Designing a minibinder for GspH

The target is general secretion pathway protein GspH from Hyphomicrobiales.

Target sequence: MLAMALIALVAALALPRARPIDGGAALRAKAYETAALLRADRDAARRVNREVASVVDFSSRRIASGSARTAVGLPDGIAMRLSADRFSGFRFFPDGRSSGGRLTLDAGGGRTLTLKVDRLTSAVEIRAAERDLQ

Starting binder sequence: SSNEELAKAIKAILNALERLAKEAIGKTASYRFYVASKVQMVLSILKKMEKAEKDPKMKKSLKAFIERAERIYDLIDEND

A model of the two together, with the target as the first chain:
Amino acid sequence: MLAMALIALVAALALPRARPIDGGAALRAKAYETAALLRADRDAARRVNREVASVVDFSSRRIASGSARTAVGLPDGIAMRLSADRFSGFRFFPDGRSSGGRLTLDAGGGRTLTLKVDRLTSAVEIRAAERDLQ
Amino acid sequence: SSNEELAKAIKAILNALERLAKEAIGKTASYRFYVASKVQMVLSILKKMEKAEKDPKMKKSLKAFIERAERIYDLIDEND
């Protein structure tokens, strides 16, 4: 357990970014899949009158639903960055608000898509070419 | 102890990551994204380690490492 954890930490620092330029359609597909997952979790929070969380797992490159047994797996060529509070993901509250934030997916070569979750309305928006993330 | 050796290794990793983060402030947005992504990968691993840790002393140390990694991320995020 401990040795595996240390190896994973060193590997995280050493791993190169994947470089194949295959990526525009795969990037868009994963962004839409993730947006659908987030919207389903948002809707579930209202329906079941409980907080529902969509969890981002960076080490496995997965976004996991809090309301269903589903996840979006990102291929090696897509990196992600979460700009949110200290929670690794998005929390959706029964009153229609959320923890908010942004998840940016990068396929290399300047190709990025950003999923933005509004703190007040939980609206999920996909934006291309996010220059202000520089 | 093995916990003591692991803590030393984590400190070294965080030291290197902090240097990369500080250097990244003066680099391209793509490079800053890459470093920020690596910090979040390290955070993910540390959080899994902290959750699984049963020794209260080591668990406290892991919480402190997580807080440090969060500050390293904030350094990049504040300069984006």

All structures and binding effects described here are computed predictions, not experimental findings.

In the binder's second helix, K48 forms a salt bridge with target D57 and a hydrogen bond with S59. Predict the outcome of K48R on complex formation.

Result: Complex formation is predicted to be strongly disfavoured, and the mutant has no reliable bound position. Arginine keeps the charge, so its bulkier tip may be the problem. The starting design remains the parent sequence, the best so far, against which each mutant is compared.

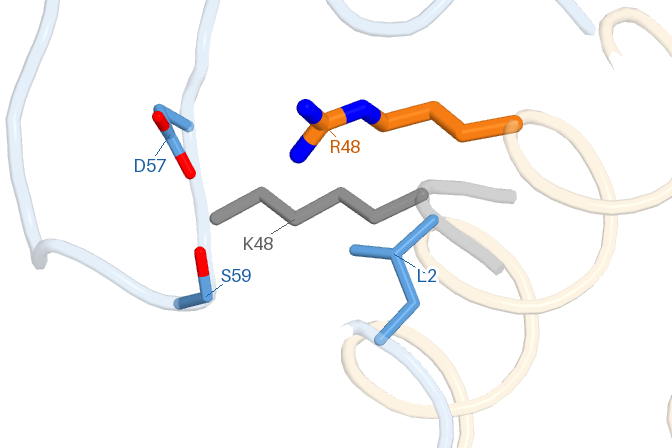
K48R beside target L2, D57 and S59, with the old side chain gray, the new one orange and target residues blue. The close-ups each come from a single predicted structure, whose polar contacts are dashed; the discussion ignores those that don't recur across predictions.

Binder L6, in the first helix, rests against target L2 and L6. Does L6M favour binding or disfavour it?

Result: Neither, the prediction suggests. Methionine meets the same leucines, so either hydrophobic side chain seems to serve. The parent sequence keeps L6.

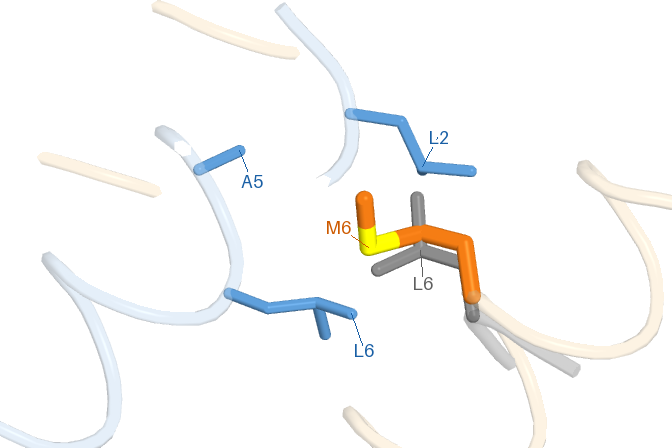
L6M with target L2, A5 and L6.

Binder S37, in the second helix, hydrogen-bonds to the backbone of target M80. Would S37N be considered an affinity-maturing change?

Result: Yes, it matures predicted affinity and joins the parent sequence. The bond to M80 persists, while binder D80 gains packing against target R81 and binder Q40 loses it. Asparagine's longer reach may suit the backbone bond, though the contacts do not settle this.

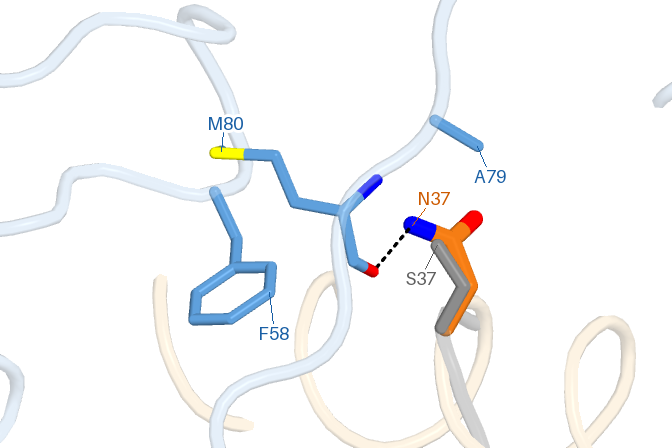
S37N with target F58, A79 and M80.

Binder F33, in the second helix, lies across target strand residues A79, M80, R81, T104 and D106. Predict the outcome of F33N on complex formation.

Result: The complex is predicted to be much less favourable, with no dependable placement of the binder. A small polar amide probably cannot cover the surface that the ring buries. F33 stays.

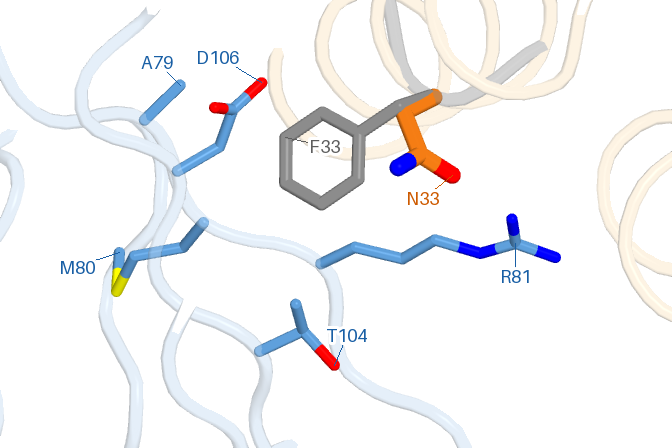
F33N, overlaid on the parent's pose, with target A79, M80, R81, T104 and D106.

Binder K47, in the second helix, hydrogen-bonds to target S88 and the backbone of R86. Does K47D favour binding or disfavour it?

Result: It disfavours predicted binding and is dropped. Aspartate makes no lasting contact, and binder E70 and D74 lose their salt bridges to target R86, although binder L43 now meets target F87. The short acid seems to unsettle how this loop is held.

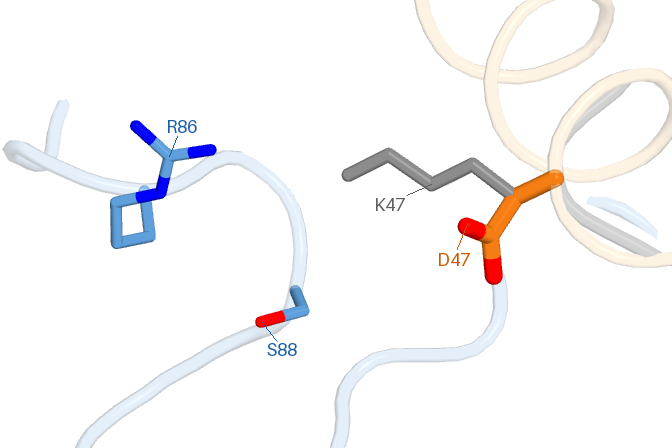
K47D with target R86 and S88.

Binder D77, in the third helix, forms a salt bridge with target R81 and a hydrogen bond with S83. Would D77E be considered an affinity-maturing change?

Result: Yes, modelled affinity rises, and the parent sequence takes on E77. Glutamate retains the S83 bond, but the salt bridge disappears from this model, as does binder D80's packing against R81. These contacts do not explain the gain.

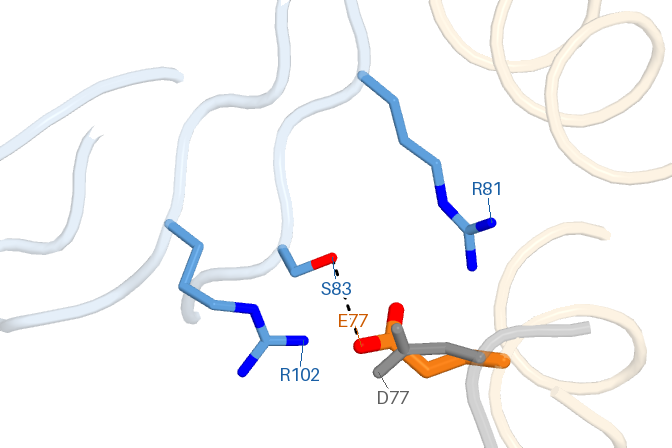
D77E with target R81, S83 and R102.

The binder's new E77 hydrogen-bonds to target S83. Predict the outcome of E77N on complex formation.

Result: Complex formation is predicted to suffer badly, so E77 stays. Asparagine only grazes target R81 and S83. Since the similarly sized aspartate was workable, the missing negative charge is the likely cause.

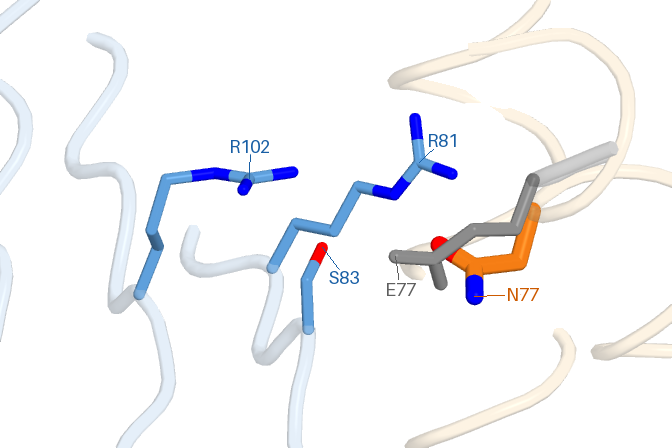
E77N with target R81, S83 and R102.

Binder L43, in the second helix, has no consistent contact with the target. Does L43H favour binding or disfavour it?

Result: It favours binding in the model, and H43 enters the parent sequence. Histidine packs against target F87, as binder E70 and Y73 now do, and binder E77 gains a salt bridge to target R102. Binder K47 loses its hydrogen bonds, and binder Y34 leaves target R17. An aromatic cluster around F87 may outweigh those losses.

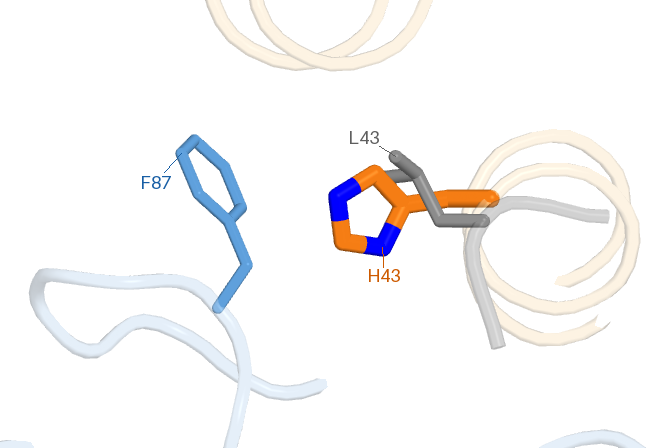
L43H with target F87.

Binder Y73, in the third helix, hydrogen-bonds to target R81, S83 and the L82 backbone, and leans on F87. Would Y73R be considered an affinity-maturing change?

Result: No, it sharply erodes predicted affinity and is discarded. Arginine merely brushes target D85 and R86. Despite new contacts elsewhere, binder E70 loses F87 and binder E77 loses R102. Removing the ring while adding positive charge near target arginines probably accounts for this.

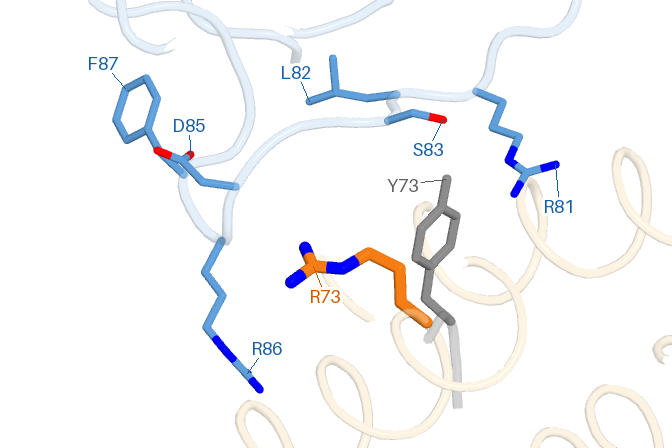
Y73R with target R81, L82, S83, D85, R86 and F87.

Binder E5, in the first helix, makes no regular contact with the target. Predict the outcome of E5V on complex formation.

Result: It is predicted to leave complex formation essentially unaffected. Valine also stays clear of the target, and binder Y34's renewed contacts with target L15 and R17 bring no evident benefit. E5 is retained.

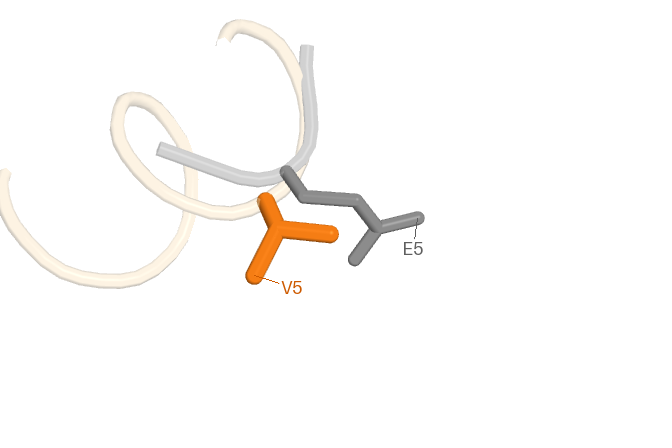
E5V, with no target residue near enough to draw.

Binder I45, in the second helix, sits against target A8 and L9. Does I45L favour binding or disfavour it?

Result: Neither, to judge from the model. Leucine preserves those contacts and also reaches target S59, suggesting that this hydrophobic patch accepts either shape. The parent sequence keeps I45.

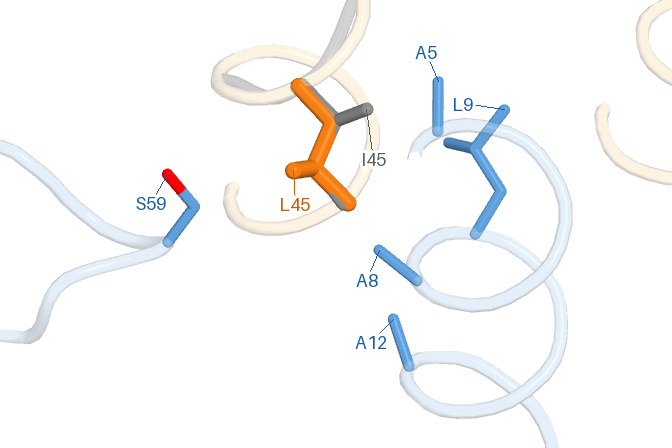
I45L with target A5, A8, L9, A12 and S59.

Binder I13, in the first helix, touches target L9 and L13. Would I13T be considered an affinity-maturing change?

Result: No, predicted affinity stays about flat, and I13 remains. The smaller threonine keeps L13 but loses L9, so that contact appears dispensable here.

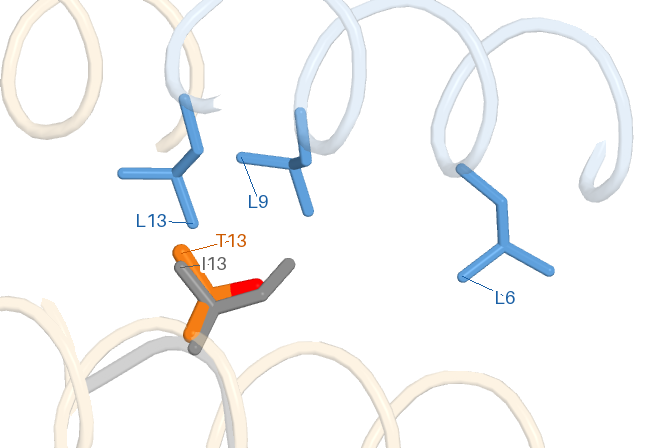
I13T with target L6, L9 and L13.

Binder Y73 contacts target F87 and hydrogen-bonds to R81, L82 and S83. Predict the outcome of Y73F on complex formation.

Result: Little change in complex formation is expected. Phenylalanine gives up the hydrogen bonds but packs against R81 and F87, implying that the ring matters more than the hydroxyl. Y73 is kept.

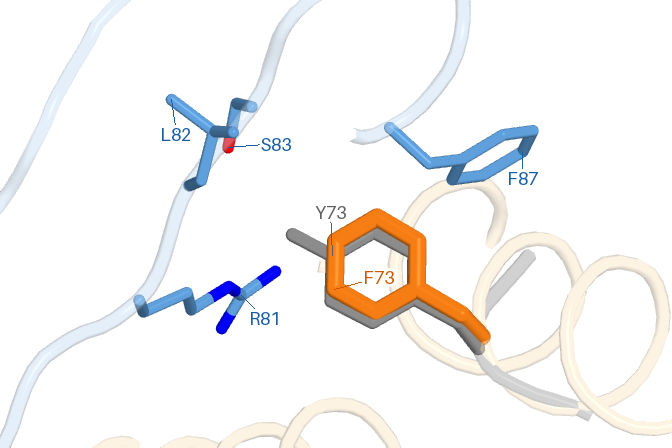
Y73F with target R81, L82, S83 and F87.

With binder Y73 still spanning those target residues, does Y73A favour binding or disfavour it?

Result: The prediction is that it disfavours binding, so it is set aside. Alanine touches only F87, and small gains elsewhere do not compensate. This supports a role for the ring, while the milder loss than with arginine suggests that positive charge or poor fit adds a further penalty.

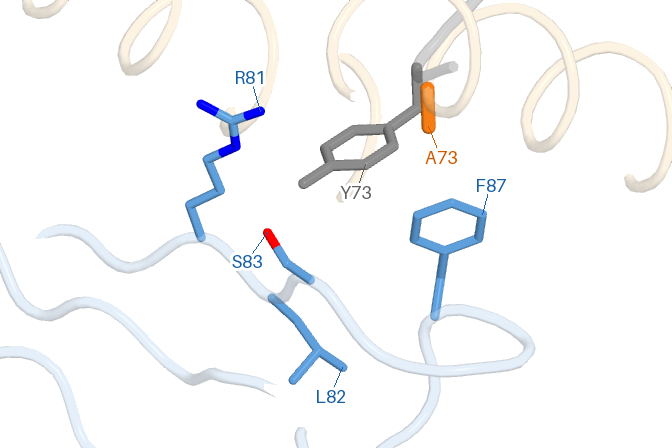
Y73A with target R81, L82, S83 and F87.

D80, at the binder's C-terminus, forms a salt bridge with target R81. Would D80I be considered an affinity-maturing change?

Result: No, computed affinity falls steeply, and the binding arrangement becomes uncertain. Isoleucine cannot pair with arginine's charge, which probably explains the loss. D80 stays.

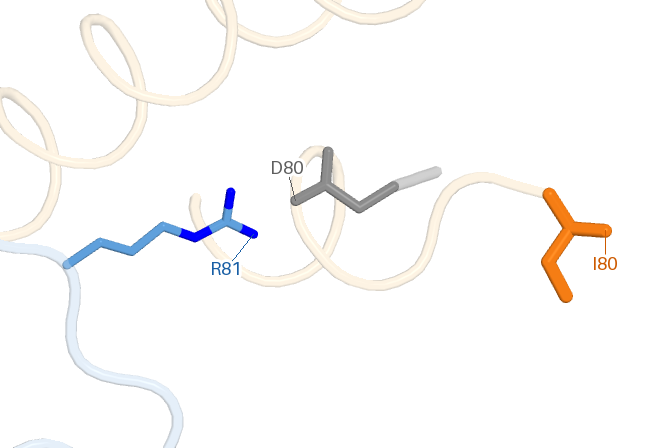
D80I, overlaid on the parent's pose, with target R81.

In the current parent sequence, E77 forms salt bridges with target R81 and R102 and a hydrogen bond with S83. Predict the outcome of E77R on complex formation.

Result: Complex formation is predicted to be heavily disfavoured, and the mutation is rejected. The new arginine hardly reaches R81 and is probably repelled by the target's arginines, again pointing to a need for an acid.

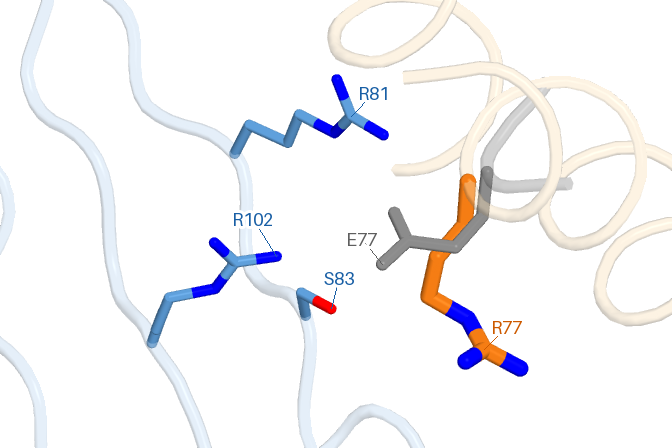
E77R with target R81, S83 and R102.

Binder D80 still pairs with the charge of target R81. Does D80Q favour binding or disfavour it?

Result: It greatly disfavours modelled binding, so D80 remains. Glutamine hydrogen-bonds to R81, but the salt bridge is gone, as is that between binder E77 and target R102. Together with isoleucine, this suggests that polarity cannot replace negative charge here.

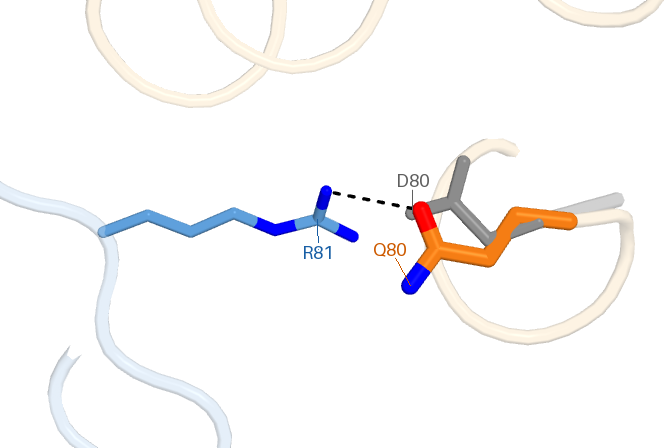
D80Q with target R81.

Binder H43 nestles against target F87. Would H43I be considered an affinity-maturing change?

Result: No, it lowers expected affinity and is not adopted. Isoleucine makes no stable contact, binder E70 and Y73 release F87, and binder K47 returns to target R86 and S88. This resembles the arrangement with leucine, suggesting that histidine's ring organizes the cluster.

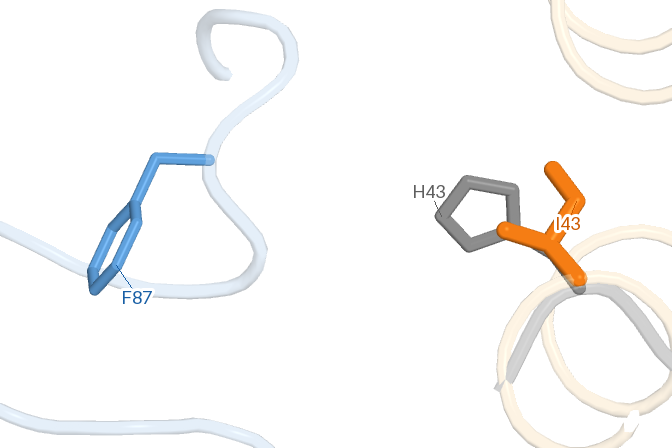
H43I with target F87.

Binder D74, in the third helix, only skims target F87. Predict the outcome of D74F on complex formation.

Result: Complex formation is predicted to be disfavoured, so D74 stays. Phenylalanine does pack against F87, but binder E77 loses its links to target R81 and S83. The added bulk may disturb more valuable polar contacts.

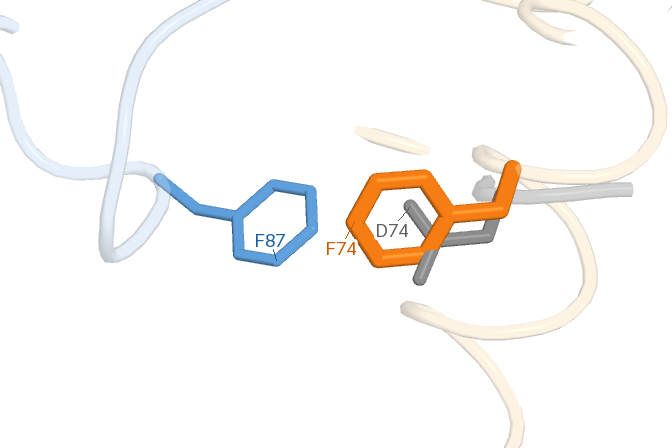
D74F with target F87.

The best design carries S37N, L43H and D77E. Its interface is confidently modelled, and it is predicted to bind far better than the starting design.

Final binder sequence: SSNEELAKAIKAILNALERLAKEAIGKTASYRFYVANKVQMVHSILKKMEKAEKDPKMKKSLKAFIERAERIYDLIEEND

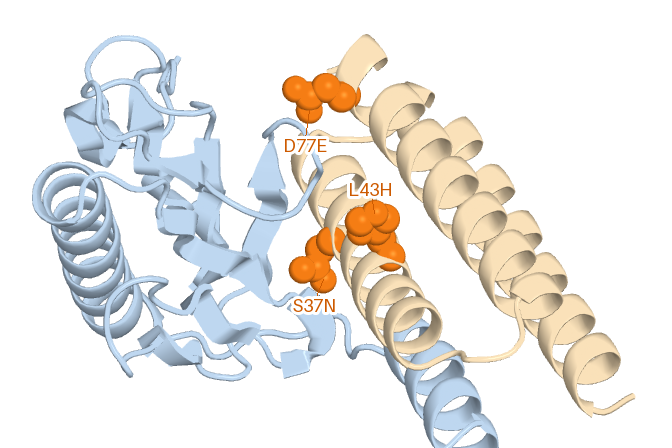
The final complex, with the target pale blue, the binder pale orange and the mutated side chains as orange spheres.

Against this target, the predictions favour acids at binder positions 77 and 80, facing target R81 and R102, with glutamate preferred at 77. They favour rings at binder positions 33, 43 and 73: phenylalanine over the target's strands, histidine against F87, and tyrosine or phenylalanine between R81 and F87. Binder position 37 does better with asparagine than serine at the target M80 backbone, and position 48 with lysine than arginine at target D57. The binder's hydrophobic contacts with the target's N-terminal helix are more forgiving, tolerating the modest swaps tried at 6, 13 and 45.

In the binder, the predictions argue against neutralizing 77 or 80, placing arginine at 48, 73 or 77, removing those rings, putting aspartate at 47, or adding phenylalanine at 74.